Interviewer: How does a nanobody grip a surface where greasy side chains sit right beside lysines and arginines? That is the problem posed by our target, a type II toxin-antitoxin system PemK/MazF family toxin from Bacillota.

The target sequence is: MTGKAYVSTFQYYDIRSKKMSFKSRPVLVIGQADTSDYVVLPISRVTNKANLDNYYDVPIDPTDAPKMNLKQLSYVRTHKQTVVNAASLTKEIIDFRTEYEEIYLKILSKVEEFQSDLIKNAI

The starting nanobody is: QVQLVESGGGLVQAGGSLTLSCVASGRTSRLNYMGWFRQAPGKEREFVAAIDLIVGDTNYADSVKGRFTISRDDAKNTVYLQMNSLKPEETAVYYCAALTGYILSEEAKDYDYWGQGTQVTVSS

Structure prediction before any mutation:
Amino acid sequence: MTGKAYVSTFQYYDIRSKKMSFKSRPVLVIGQADTSDYVVLPISRVTNKANLDNYYDVPIDPTDAPKMNLKQLSYVRTHKQTVVNAASLTKEIIDFRTEYEEIYLKILSKVEEFQSDLIKNAI
Amino acid sequence: QVQLVESGGGLVQAGGSLTLSCVASGRTSRLNYMGWFRQAPGKEREFVAAIDLIVGDTNYADSVKGRFTISRDDAKNTVYLQMNSLKPEETAVYYCAALTGYILSEEAKDYDYWGQGTQVTVSS
């Protein structure tokens, strides 16, 4: 699973309906947290641009990664690591590491930098 | 190859209701969203509603929120649009559309498959 892009399901609280709901979004799997849990990076359009991080949101132009089939400019959010269960990884999109190695390594470099800063600030 | 066939259009009085149906056939496993657009005479196609085919999450244009409901029947590969409290300005051709992209879009140009359209006419 590591290095592959998946469609993942996420639970969220819908304030309007006052109940839990689900959404799906593409993610990039970058590691394993345990036997059944994986570390993923969300991929999204970041439609409210005030939420965009100019440093840690790595852009994926649809023309640069056509096999991702994203339709519009999207971002890998390297500062938004999430742990998901394998059962949430519902649909494999592509082997991102193999198909887009240069972008993949850039993404990992940003993750490494974010984690390094996190650790430095936690000491 | 995916085919989309709409039904349920027609003439209705203002304040009335209609249900549109869209049956998908062919290689439907590649679809991630299905939804509805509409086009009034002299205007561009505009987004109405879409449903996430994996989890059932729904999305609506602001102009129809609270009045329109999109739903699906997975067993029949069918998506429904329940339209309540219809207004004369909602007279349009309604199109079923399907999206193979992994992130929802409200732009018609991003949708991969289209039905032939069904006319909805709301009389005052």

Designer: It has to cover the nonpolar patches while accommodating the charges. Every structure and outcome here is a computational prediction, with no experimental measurement behind it. Numbering is sequential along each chain, with no antibody scheme.

Interviewer: The first round is L31I/T58P. The binder's Leu31, in CDR1, grazes target Lys91, while Thr58 in CDR2 has no lasting contact. What happens?

Designer: Predicted binding is improved, and this becomes the parent sequence. Neither new residue holds the target, but binder Asp52 gains a hydrogen bond to the backbone of target Ser24, and binder Asp57 settles against target Phe22. The edits may help indirectly by shaping the loops.

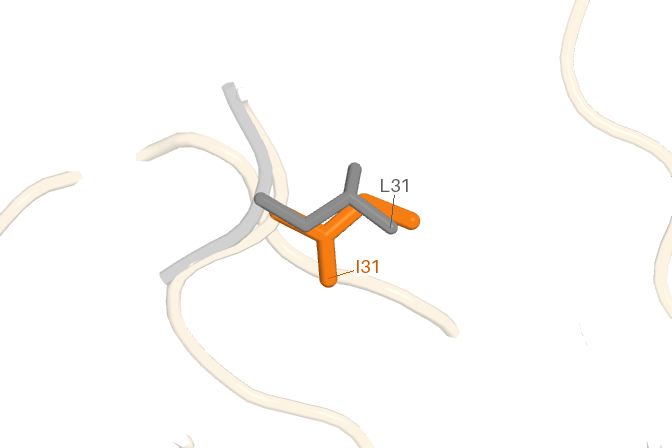
L31I, with no target residue near enough to draw; close-ups show the old side chain in gray, the new in orange and target residues in blue. Throughout, dashed lines are the polar contacts of just the one model drawn; some don't hold up in repeat predictions, and the text doesn't count them.

Interviewer: Next is N32D/Y102H/D112W. Asn32 hydrogen-bonds to target Lys91. In CDR3, Tyr102 lies against target Val7, Met68, Asn69, Lys91 and Ile93, and Asp112 forms a salt bridge with target Lys71.

Designer: Computed binding goes down sharply, with no reliable placement of the nanobody. Shrinking a well-surrounded ring and deleting a salt bridge could both be costly, but their effects cannot be separated.

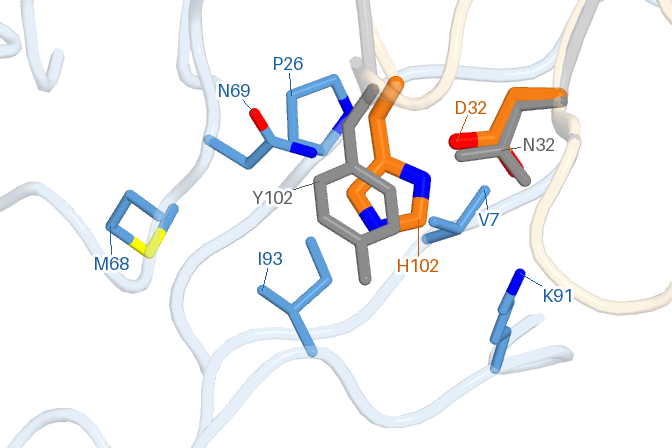
Y102H and N32D overlaid on the parent pose, with target Val7, Pro26, Met68, Asn69, Lys91 and Ile93.

Interviewer: What about D57Y/I103Y/D112E? Asp57 hydrogen-bonds to target Tyr12 and touches Phe22 and Lys23. Ile103 meets target Pro26, Arg45 and Leu70, and Asp112 pairs with Lys71.

Designer: The variant is inferior by the score. Glu112 keeps the bridge, while Tyr57 and Tyr103 find hydrogen bonds to target Ser21 and the Ile43 backbone, respectively. However, the Tyr12 bond and Leu70 contact vanish, and binder Tyr102 loses target Met68 and Lys91. The bulkier rings may disturb the surrounding fit.

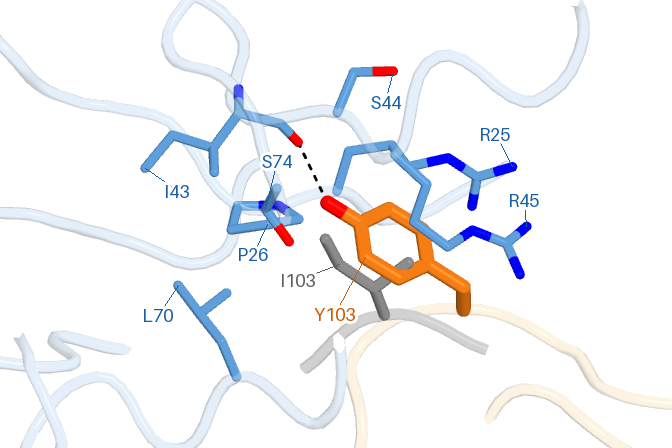
I103Y among target Arg25, Pro26, Ile43, Ser44, Arg45, Leu70 and Ser74.

Interviewer: Then comes I54E/Y102N/L104Y. Ile54, in CDR2, rests on target Val7, Tyr102 occupies its largely nonpolar patch, and Leu104 brushes target Arg45.

Designer: Predicted binding is greatly reduced, and the docking is uncertain. Two side chains facing Val7 become more polar at once, which plausibly sacrifices hydrophobic contact.

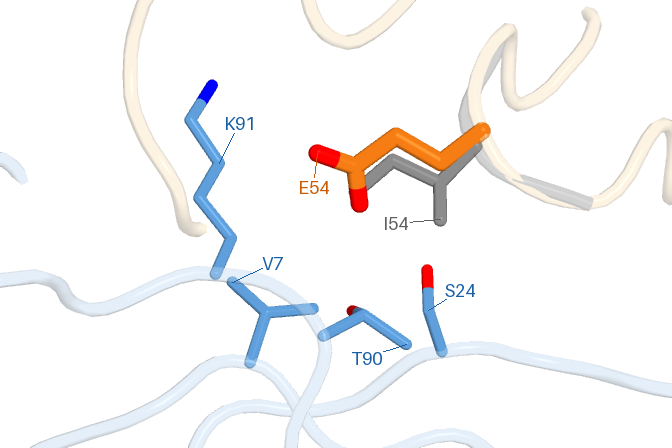
I54E superimposed on the parent pose, near target Val7, Ser24, Thr90 and Lys91.

Interviewer: And D52W/Y102R/I103D? Asp52 hydrogen-bonds to the side chain and backbone of target Ser24, while Tyr102 and Ile103 cover the patches around Val7 and Pro26.

Designer: Computed binding drops steeply, leaving no trustworthy complex. Tryptophan cannot accept hydrogen bonds as aspartate does, and burying new charges in CDR3 is probably expensive. Any of the three could be responsible.

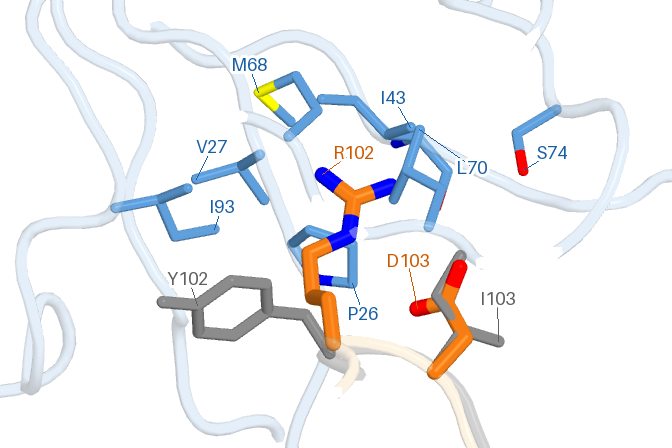
Y102R and I103D on the parent pose, with target Pro26, Val27, Ile43, Met68, Leu70, Ser74 and Ile93.

Interviewer: How does I54L/L99G fare? Ile54 touches target Val7, and Leu99 in CDR3 leans on target Lys71.

Designer: It is far inferior by the score, with no dependable docking. Leucine is still greasy but branches differently, and glycine removes a side chain and may loosen the loop. Either change could matter.

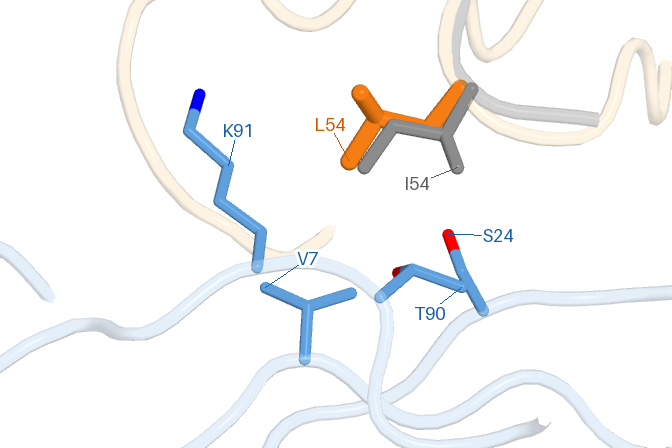
I54L placed on the parent pose, beside target Val7, Ser24, Thr90 and Lys91.

Interviewer: Now I54R alone, replacing the contact with target Val7.

Designer: Predicted binding falls a long way, and no convincing arrangement emerges. This result belongs to a single edit. I infer that a long, positive side chain is a poor fit for a nonpolar spot near target Lys91.

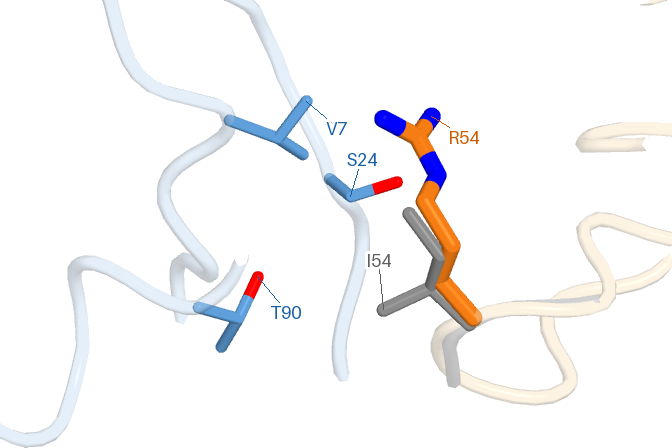
I54R overlaid on the parent pose, with target Val7, Ser24 and Thr90.

Interviewer: What does E107S do? Glu107, in CDR3, only skims target Gln72.

Designer: Computed binding goes down. Ser107 skims Gln72 too, so the contacts don't explain it. Losing a negative charge near this basic surface is one possibility.

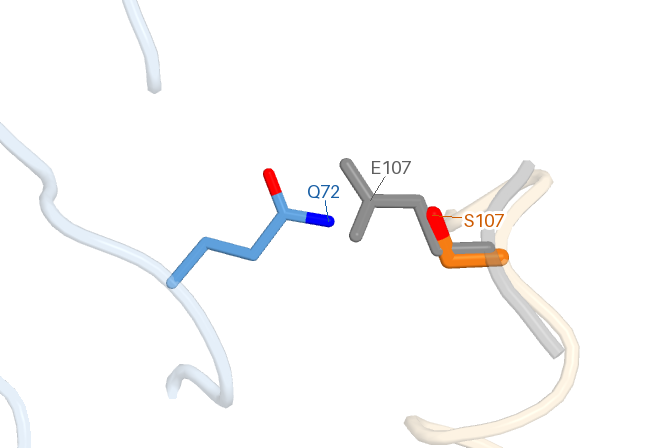
E107S beside target Gln72.

Interviewer: Take Y33P/I54S/D112A. Tyr33 in CDR1 lightly touches target Ser24, Ile54 meets Val7, and Asp112 bridges to Lys71.

Designer: Predicted binding is much reduced, and the placement is unreliable. The edits remove a greasy contact and a charge pair while constraining the backbone with proline, so several causes are possible.

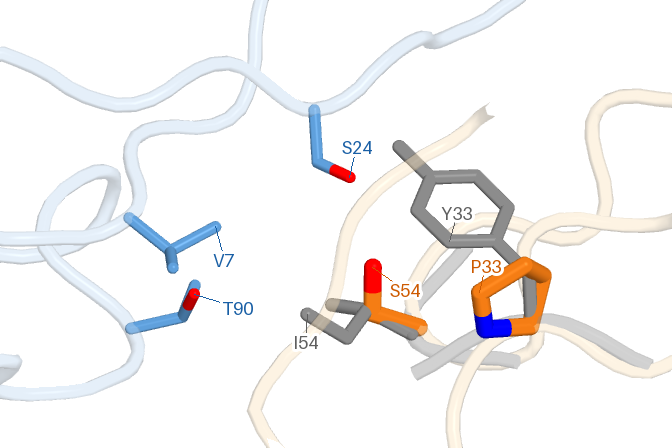
I54S and Y33P on the parent pose, near target Val7, Ser24 and Thr90.

Interviewer: The next round is D57L/T100F. Asp57 bonds to target Tyr12 and touches Phe22 and Lys23. Thr100, in CDR3, hydrogen-bonds to target Asn69 through both side chain and backbone.

Designer: By the score it is far inferior, and the complex is poorly defined. Neither new side chain can hydrogen-bond, which suggests that extra hydrophobic area is no substitute for one or both polar links.

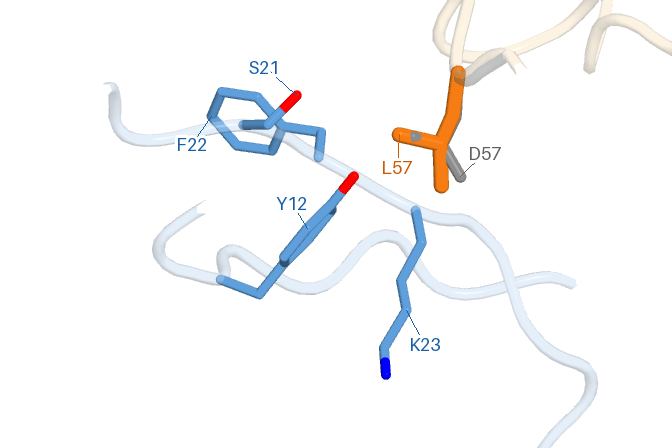
D57L superimposed on the parent pose, with target Tyr12, Ser21, Phe22 and Lys23.

Interviewer: What about L104P? Leu104, in CDR3, has just that glancing contact with target Arg45.

Designer: Computed binding goes up, giving a new parent sequence. Pro104 sits against target Arg25. Binder Glu107 gains a salt bridge with target Arg45, and binder Tyr33 and Ile54 engage target Ser24, although Tyr102 loses Met68, Asn69 and Lys91. Proline restricts the backbone and may hold the loop in a useful shape.

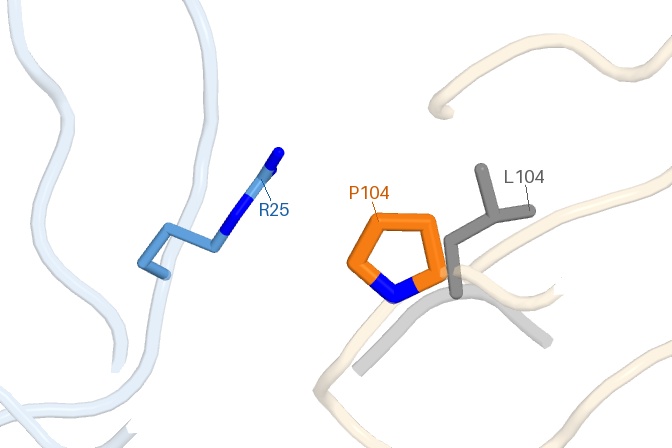
L104P next to target Arg25.

Interviewer: On that parent, consider S29D/I54R. Ser29 in CDR1 grazes target Lys91, and Ile54 now touches Val7 and Ser24.

Designer: Predicted binding is essentially unchanged, so the parent stays. Arg54 reaches Val7 but brings its charge close to Lys91. Binder Asn32 loses its Lys91 bond and Glu107 its Arg45 bridge, while Tyr102 regains target Met68 and Asn69. Asp29 makes no persistent contact, though its charge might offset the arginine's.

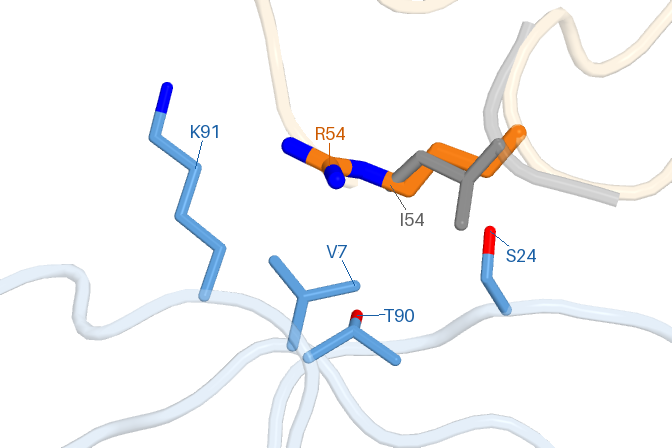
I54R with target Val7, Ser24, Thr90 and Lys91.

Interviewer: And R30I/I54R/E107D? Arg30 in CDR1 has no stable target partner, Ile54 meets Val7 and Ser24, and Glu107 bridges to Arg45 and hydrogen-bonds to Gln72.

Designer: Computed binding goes down heavily. Ile30 has no partner either, and Asp107 only brushes Gln72. Arg54 lies against Lys91 without the Val7 contact, and the Asn32 bond is lost. Repulsion between the positive charges probably contributes.

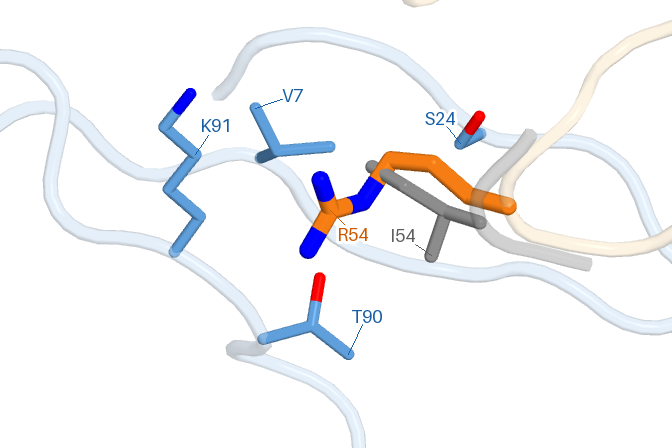
I54R amid target Val7, Ser24, Thr90 and Lys91.

Interviewer: What if I54R alone replaces those Val7 and Ser24 contacts in this parent?

Designer: Predicted binding is severely reduced, with no credible docking. The comparison suggests that Asp29 is what makes the arginine tolerable in S29D/I54R.

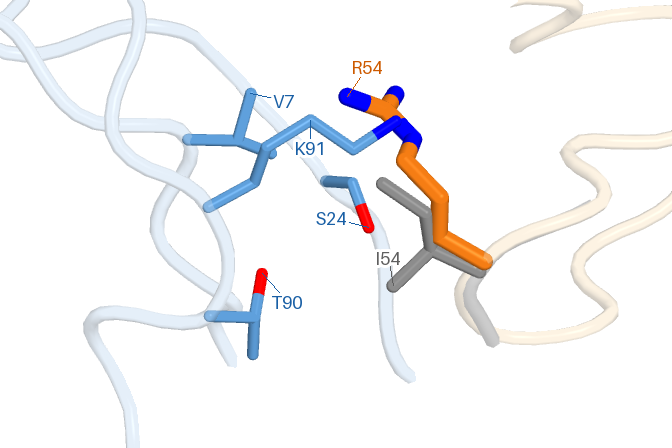
I54R laid over the parent pose, near target Val7, Ser24, Thr90 and Lys91.

Interviewer: Then I54R/E107D, changing the residue on target Val7 and Ser24 and the one holding Arg45 and Gln72?

Designer: That is far inferior by the score, and its position is uncertain. Arg54 alone does as much, so we learn little about Asp107 except that it offers no rescue.

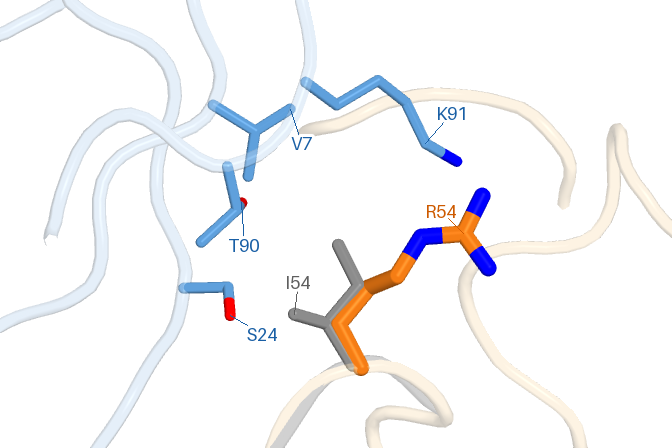
I54R on the parent pose, alongside target Val7, Ser24, Thr90 and Lys91.

Interviewer: Next, Y33F/D52T/V55A. Tyr33 and Asp52 both hydrogen-bond to target Ser24, and Val55 in CDR2 nestles against target Thr9, Phe22 and Lys23.

Designer: Computed binding plunges, and no reliable complex forms in the prediction. The edits remove a hydroxyl, a carboxylate and two methyl groups, probably eroding the fit along one stretch of target strand.

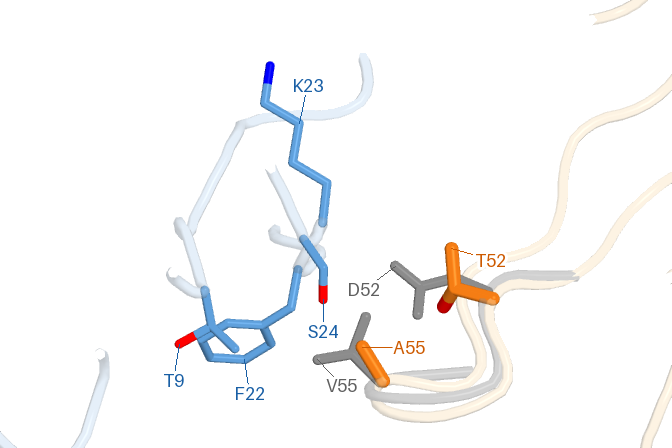
V55A and D52T overlaid on the parent pose, with target Thr9, Phe22, Lys23 and Ser24.

Interviewer: How about R30T/L99D/E107D? Arg30 lacks a steady partner, Leu99 leans on target Lys71, and Glu107 holds Arg45 and Gln72.

Designer: Predicted binding is improved, and the parent sequence takes all three edits. Asp99 forms a salt bridge with Lys71, while Thr30 remains unengaged. Asp107 keeps the Gln72 bond but gives up Arg45, which binder Ser105 now hydrogen-bonds. Tyr102 recovers target Met68 and Asn69. A more negative binder plausibly suits this surface, though no edit can take sole credit.

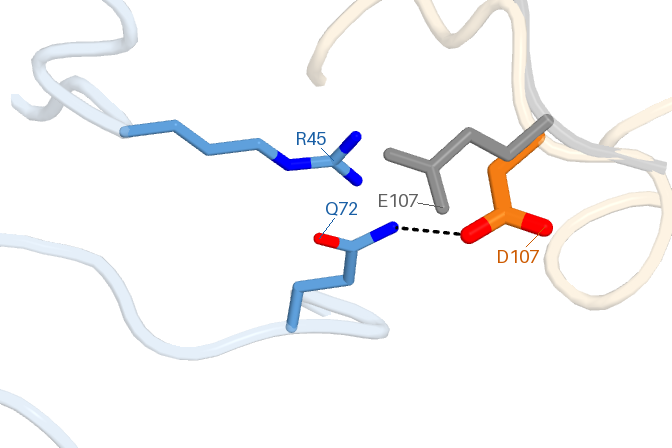
E107D with target Arg45 and Gln72.

Interviewer: And I54R/D99L? Ile54 touches target Val7 and Ser24, and Asp99 pairs with Lys71.

Designer: Computed binding goes down markedly, without a dependable placement. Leucine cannot keep the salt bridge, but Arg54 is damaging by itself in earlier parents, so this does not reveal what Asp99 is worth.

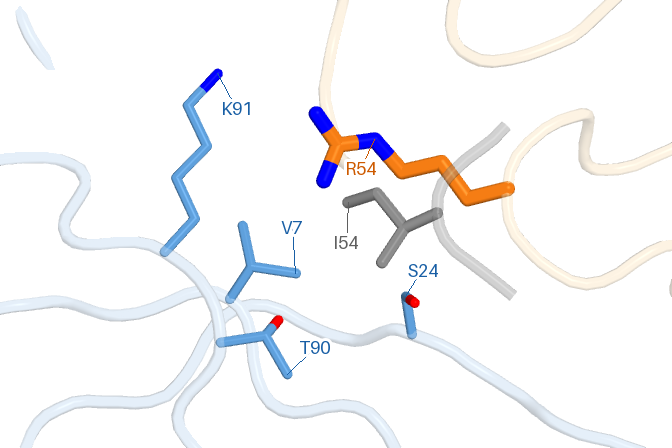
I54R near target Val7, Ser24, Thr90 and Lys91.

Interviewer: Which design comes out best overall?

Designer: The one carrying R30T/L31I/T58P/L99D/L104P/E107D. It is far superior to the start by the score, and its predicted interface is confident.

Its sequence is: QVQLVESGGGLVQAGGSLTLSCVASGRTSTINYMGWFRQAPGKEREFVAAIDLIVGDPNYADSVKGRFTISRDDAKNTVYLQMNSLKPEETAVYYCAADTGYIPSEDAKDYDYWGQGTQVTVSS

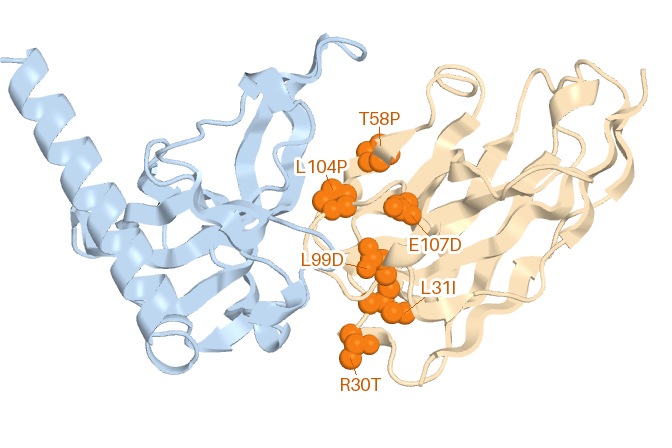
The whole final complex, with the target pale blue, the binder pale orange and side chains that differ from the start as orange spheres.

Interviewer: So what does this target want from a binder?

Designer: The predictions favor a nonpolar core with polar links around it. In the core, binder Tyr102 covers target Val7, Pro26, Met68 and Ile93, Ile103 adjoins Pro26, Ile54 meets Val7, and Val55 meets Phe22. Proline at binder position 104 has direct support from a single edit.

Around these, the favored design keeps hydrogen bonds from binder Tyr33 and Asp52 to target Ser24, Asp57 to Tyr12, Thr100 to Asn69, and Asn32 to Lys91. Its CDR3 is acidic, with Asp99 and Asp112 pairing with target Lys71, Asp110 with Arg45, and Asp107 bonding to Gln72.

The predictions argue most clearly against an uncompensated arginine at binder position 54 and against serine in place of the acid at 107. They also disfavor polar or charged replacements in the core and greasy replacements for the hydrogen-bonding residues, though that evidence comes from combined edits.